Binding determinants of a minibinder against Rhizobium RPC12/RpoP

A loop tyrosine marks the binding site on the target, DNA-directed RNA polymerase subunit RPC12/RpoP from Rhizobium. It meets the first and third helices of the starting design, an 87-residue minibinder that also reaches charged strand residues and the target's N-terminal segment. All structures and outcomes here are computed predictions, not measurements.

Target sequence: MPEIHPFKRLRSWTLRTAQDQGQILVVRCDYCRVTYRYLPVDLLELCGDLTLDKVLDRFRCNRCGKKHYLNLKLHFPHGSEYGSLPVRRLKEVRTVAVPIWSEDVLR

Starting binder: NKYILFMKKFLKLLKPHIRILKNAYRDAINEGESDEEIFKYKYKIKYHKEIFKETKRHLKLAKGSNSKKEYKKAKKLYKYSLKLLRN

The first design makes the edit Pro16Lys in binder helix 1, where the proline has no stable contact with the target. Versus the start, this variant is predicted to be the stronger binder. Lys16 rests against target Tyr31, although binder His17, Lys40 and Lys83 lose contacts. The gain may reflect the new packing or the removal of a proline from a helix. This becomes the working design.

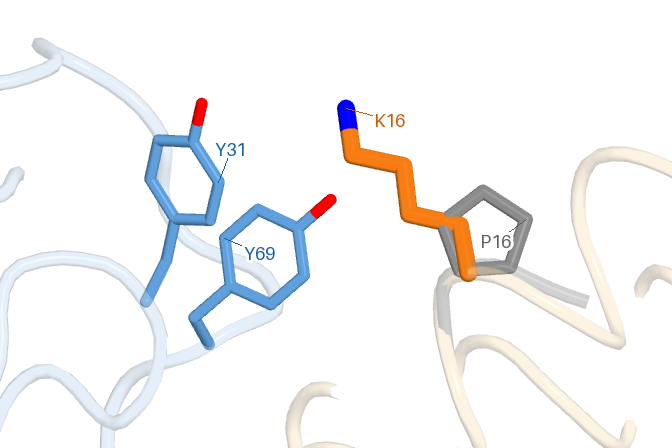
Pro16Lys beside target Tyr31 and Tyr69, with the old side chain gray, the new one orange and target residues blue. These views use one predicted model apiece and draw its polar contacts as dashes; a bond that most other predictions lack is treated as absent in the text.

Design 2 combines Tyr41Asn, Lys44Gln and Leu85His. In helix 2, Tyr41 and Lys44 hydrogen-bond to target Asp30 and Asn71 respectively, while Leu85 in helix 3 touches target His68 and Tyr69. Introducing these edits is expected to lower binding sharply, and they are dropped. Gln44 shifts to target Phe7, and His85 bonds to Asp30 as Asn41 disengages. The histidine apparently cannot compensate, though no single edit can be blamed.

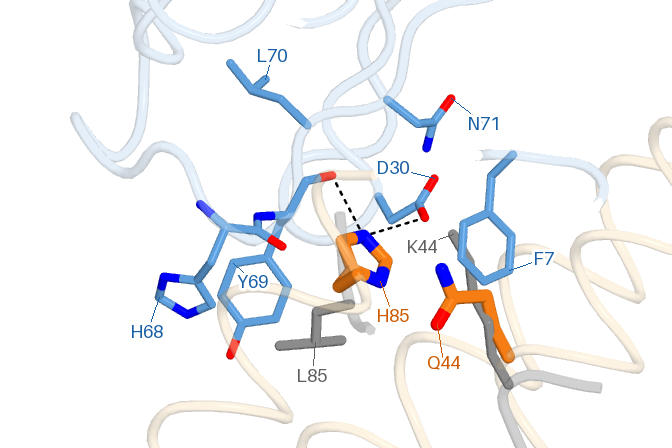
Leu85His and Lys44Gln with target Phe7, Asp30, His68, Tyr69 and Asn71.

Design 3 carries Lys16Asp, Glu33Met and Glu36Leu. Lys16 touches target Tyr31, while loop residue Glu33 and helix 2 residue Glu36 start out in salt bridges with target Lys73 and Arg9. With these edits applied, predicted binding is reduced, so the working design stands. Asp16 leaves Tyr31, Met33 only grazes Lys73, and Leu36 meets target Phe7. Lost packing and charge pairing plausibly outweigh the added hydrophobic contact.

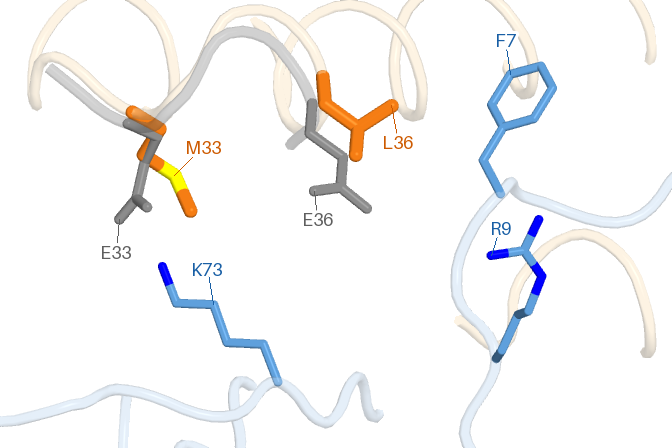
Glu36Leu and Glu33Met with target Phe7, Arg9 and Lys73.

Design 4 makes Glu37Ile and Lys44Leu in helix 2 and Leu82Phe in helix 3. The original residues contact target Lys73, Asn71 and His68 respectively. If these edits are applied, modelled binding goes down, and none is kept. Phe82 still meets His68, but Ile37 scarcely reaches Lys73 and Leu44 cannot hydrogen-bond to Asn71. Hydrophobic side chains may suit this polar strand poorly.

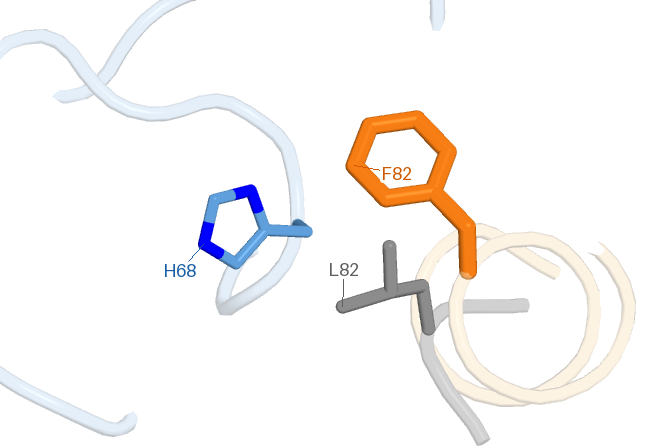
Leu82Phe beside target His68.

Design 5 brings together Ala24Trp, Lys40Glu and Lys83Val, one in each helix. Ala24 sits against target Asp30, Lys40 has no persistent partner, and Lys83 brushes target Phe7. The combination makes for a far worse binder in the prediction and is discarded. No reliable bound arrangement emerges. Tryptophan may be too bulky for the alanine's space, but its effect is not isolated.

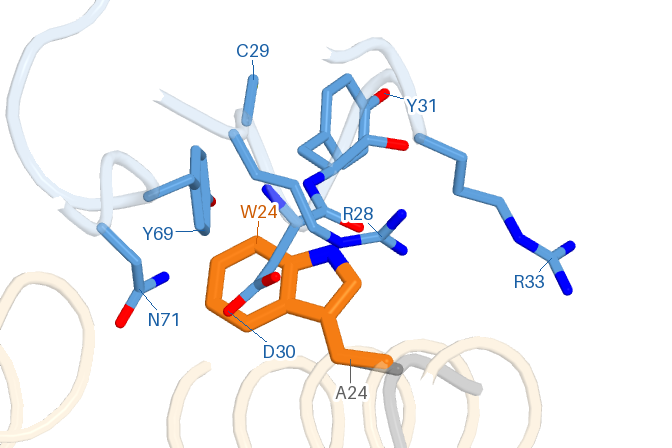
Ala24Trp laid onto the earlier design's pose, near target Arg28, Asp30, Tyr31 and Arg33.

Design 6 introduces Tyr3Lys and His17Asn in helix 1 and Leu77Trp in helix 3. His17 lightly touches target Tyr69, and the others make no lasting contact. Versus the working design, this variant is predicted to bind more strongly. Asn17 packs against Tyr69 and hydrogen-bonds to it, Trp77 covers target Met1 and Pro2, and Lys3 stays unengaged. The amide's bond and the broad indole ring could both contribute. All three edits are carried forward.

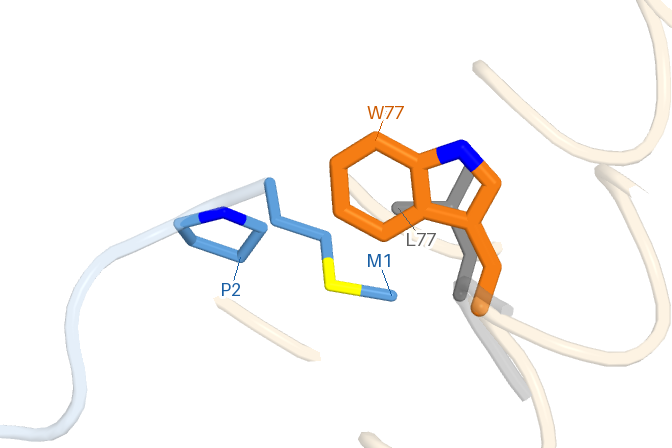
Leu77Trp with target Met1 and Pro2.

Design 7 makes Ala74Val alone, at a helix 3 position away from the target. Introducing it is expected to leave binding about the same. Valine also makes no contact, which probably explains the result, and the edit is not adopted.

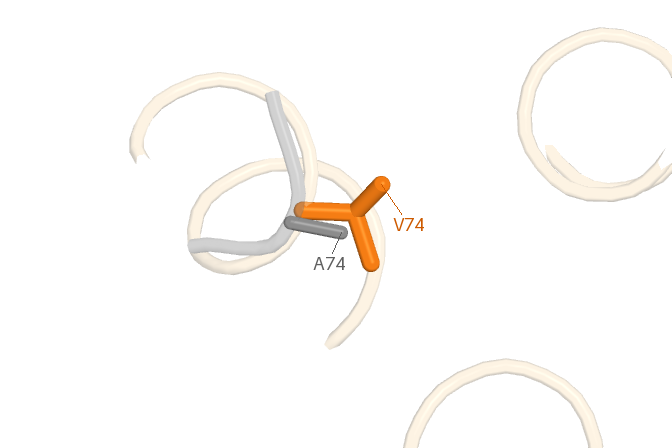
Ala74Val, with no target residue close enough to draw.

Design 8 combines Lys40Phe, Lys44Thr and Leu85Met. In the working design, Lys40 lies against target Phe7, Lys44 bonds to target Asn71, and Leu85 touches target His68 and Tyr69. With these edits applied, computed binding is reduced, and they are set aside. Phe40 only skims Asn71, Thr44 loses contact, and Met85 keeps Tyr69 and adds a backbone hydrogen bond to Asn71. That bond may not repay the loss of the long lysines' contacts.

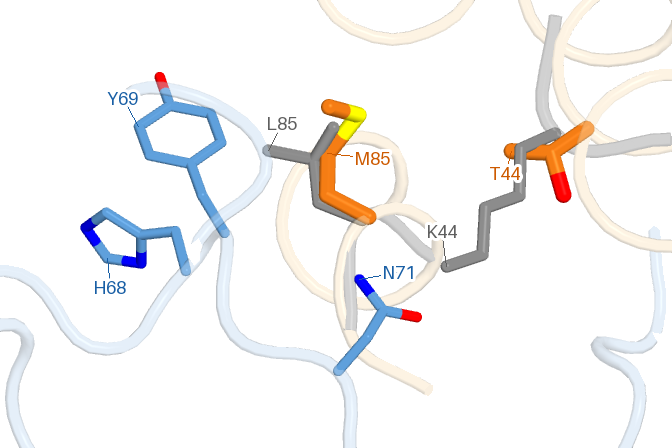
Leu85Met and Lys44Thr with target His68, Tyr69 and Asn71.

Design 9 carries Asp27Tyr, Tyr47Val and Leu84Met, in helices 1, 2 and 3. Asp27 forms salt bridges with target Arg28 and Arg33, Tyr47 rests on target Pro2, and Leu84 has no regular partner. If these edits are applied, predicted binding falls steeply, so they are dropped. Tyr27 merely leans on Arg28, and neither Val47 nor Met84 engages. Removing the negative charge beside the arginines is a likely cause.

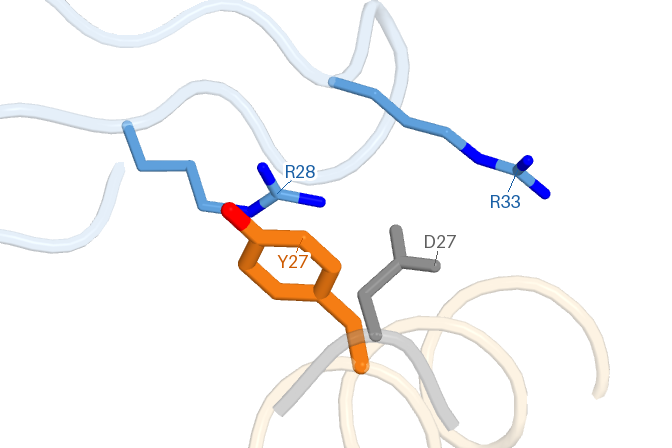
Asp27Tyr with target Arg28 and Arg33.

Design 10 makes Lys40Phe, Tyr41Ser and Leu85Gln. The old residues contact target Phe7, Asp30, and His68 with Tyr69, respectively. These edits make for a worse binder as modelled and are not retained. Phe40 meets target Arg9, Ser41 loses Asp30, and Gln85 makes only glancing contacts, while binder Asn17 releases Tyr69. Weaker packing around Asp30 and Tyr69 may be responsible.

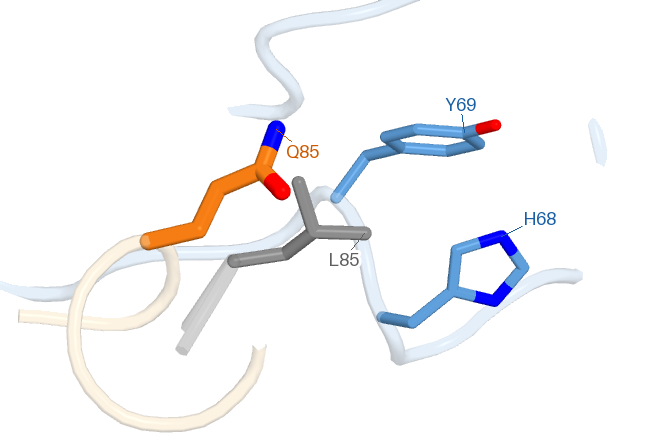
Leu85Gln beside target His68 and Tyr69.

Design 11 alters helix 2 with Glu37Gly, Phe39Tyr and Tyr47Arg, replacing residues that touch target Lys73, Phe7 and Pro2. Versus the working design, the variant is predicted to be about as good a binder, and it is not adopted. Gly37 and Tyr39 disengage, Arg47 brushes target Met1, and binder Asn87 gains target Leu72. The original contacts seem dispensable here, which points further toward Asp27Tyr as the cause in design 9.

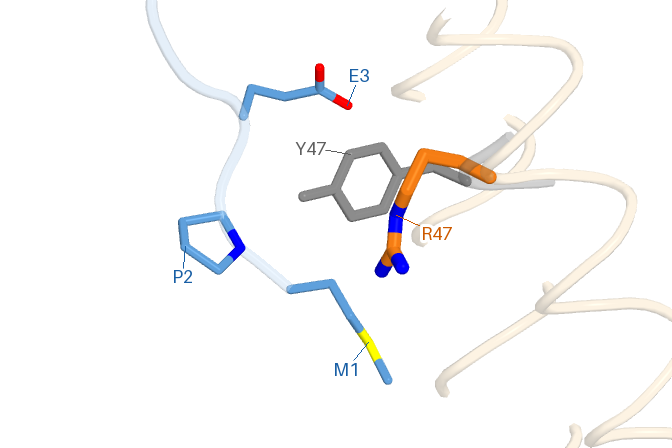
Tyr47Arg with target Met1, Pro2 and Glu3.

Design 12 alters helix 3 with Ser67Ala, Ala74Val and Tyr80Gln. Only Tyr80 touches the target, lying against Met1, Pro2 and Ile4 and bonding to the Pro2 backbone. Introducing these edits is predicted to raise binding, and all three enter the working design. Gln80 hardly reaches Ile4, and Ala67 and Val74 make no contact. Binder Tyr47 and Glu50 gain packing on target Ile4 and Pro2, while Lys44 loses its bond to target Asn71. The N-terminal segment may settle differently, but the contacts do not clearly explain the gain.

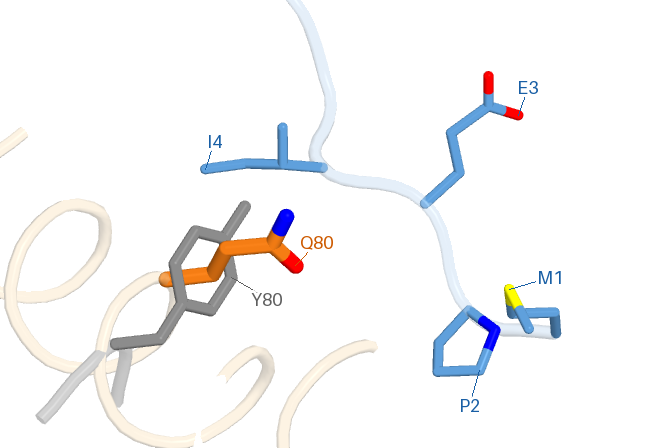
Tyr80Gln with target Met1, Pro2, Glu3 and Ile4.

Design 13 combines Lys16Tyr, Ala24Leu and Arg86Leu. Lys16 touches target Tyr31 and Ala24 touches target Asp30. Arg86, ending helix 3, forms a salt bridge with target Asp57, bonds to the backbone of Leu56 and Lys67, and lies against His68. With these edits applied, predicted binding is greatly reduced, and they are discarded. The binder cannot be placed with confidence. Crowding at position 24 and loss of the arginine's network are both plausible causes.

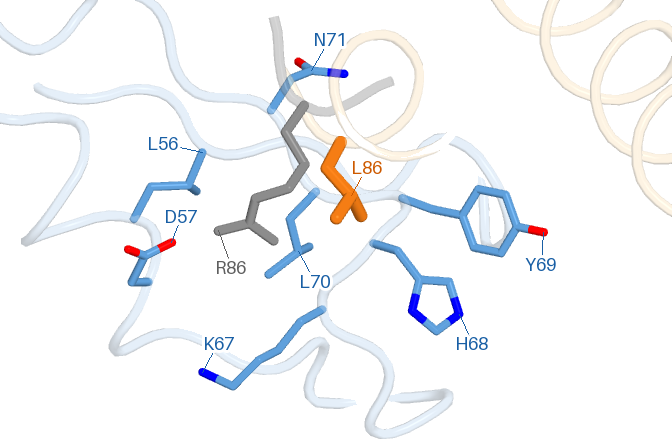
Arg86Leu laid onto the earlier design's pose, near target Leu56, Asp57, Lys67 and His68.

Design 14 carries Arg26Phe, Leu85Phe and Arg86Tyr. Arg26 in helix 1 sits near the similarly charged target Arg33, Leu85 touches target Tyr69, and Arg86 pairs with target Asp57. If these edits are applied, binding is expected to drop sharply, so the working design stands. Phe26 makes no contact, Phe85 retains Tyr69, and Tyr86 hydrogen-bonds to Asp57 and the target's Leu56 backbone. Any relief of repulsion appears too small to offset the other changes, including the lost salt bridge.

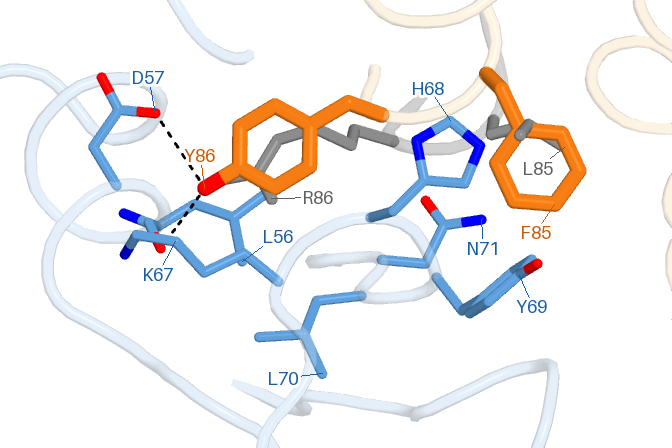
Arg86Tyr and Leu85Phe with target Leu56, Asp57, Lys67 and Tyr69.

Design 15 makes Arg86Tyr alone, replacing the arginine that links target Leu56, Asp57, Lys67 and His68. The edit makes for a worse binder in the prediction and is not kept. Tyr86 bonds to Leu56 and Asp57 and reaches target Leu70, but lacks the salt bridge and the bond to the Lys67 backbone. Arginine's charged, hydrogen-donating tip therefore seems important. The larger loss in design 14 suggests a further cost from one or both phenylalanines.

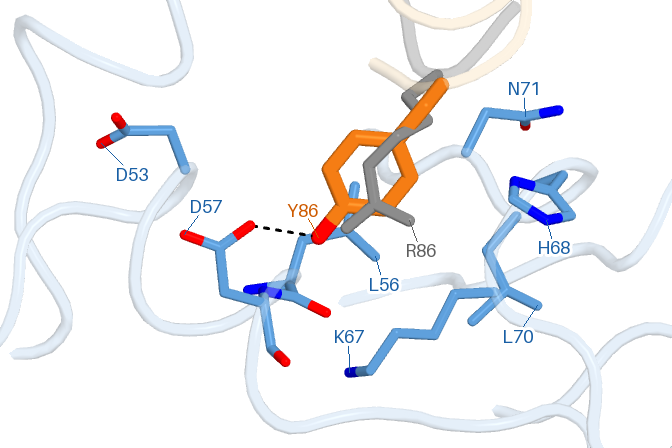
Arg86Tyr with target Leu56, Asp57, Lys67, His68 and Leu70.

Design 16 combines Asn23Glu, Phe39Ser and Arg86Trp. Asn23 in helix 1 touches target Arg33, Phe39 lies against target His5 and Phe7, and Arg86 holds its network around target Asp57. Versus the working design, this variant is predicted to be much the weaker binder, and it is dropped. It yields no dependable pose. Losing Arg86 probably contributes, though the other edits may add to the cost.

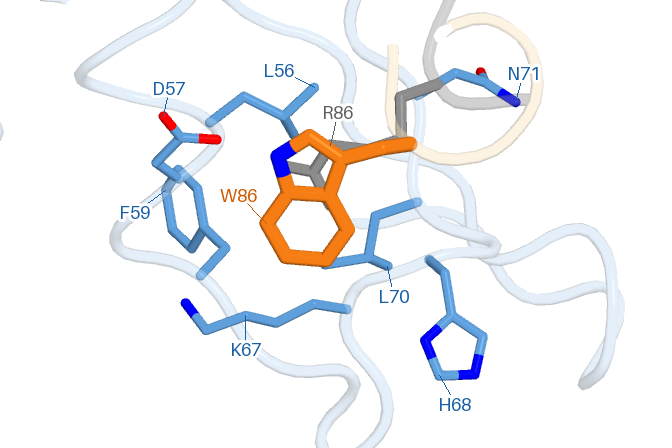
Arg86Trp laid onto the earlier design's pose, near target Leu56, Asp57, Lys67 and His68.

Design 12 is the best overall, with a confidently modelled interface and far better predicted binding than the start. It carries Tyr3Lys, Pro16Lys, His17Asn, Ser67Ala, Ala74Val, Leu77Trp and Tyr80Gln.

Final binder: NKKILFMKKFLKLLKKNIRILKNAYRDAINEGESDEEIFKYKYKIKYHKEIFKETKRHLKLAKGSNAKKEYKKVKKWYKQSLKLLRN

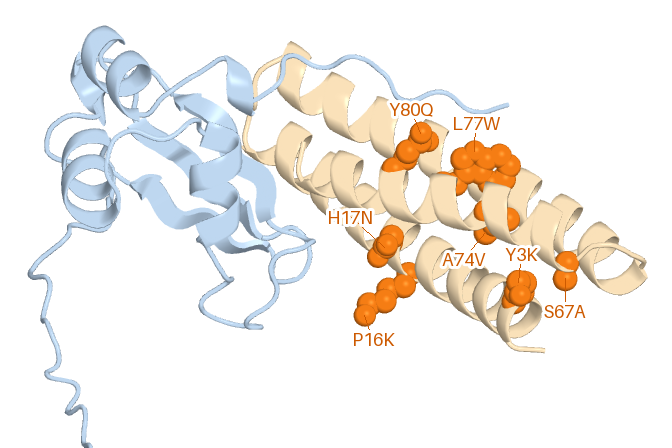
The final complex, with the target pale blue, the binder pale orange and side chains that differ from the start as orange spheres.

The predictions favor a binder that matches the target's charges, with arginine at position 86 facing target Asp57 and aspartate at 27 facing target Arg28 and Arg33. Around target Asp30, Tyr31 and Tyr69, they favor lysine at 16, a hydrogen-bonding asparagine at 17, a small residue at 24, tyrosine at 41 and leucine at 85, alongside the unedited Ile20. The target's N-terminal segment is held largely by aromatic binder residues, including Tyr43 and Trp77, although those at 39, 47 and 80 appear replaceable.

Of these preferences, only positions 16 and 86 rest on single edits, and the rest are inferred from combinations and contacts. Within that limit, the predictions favor avoiding bulk at 24, neutral replacements at 27 or 86, short side chains at 41, and substitutions of Lys44 or Leu85.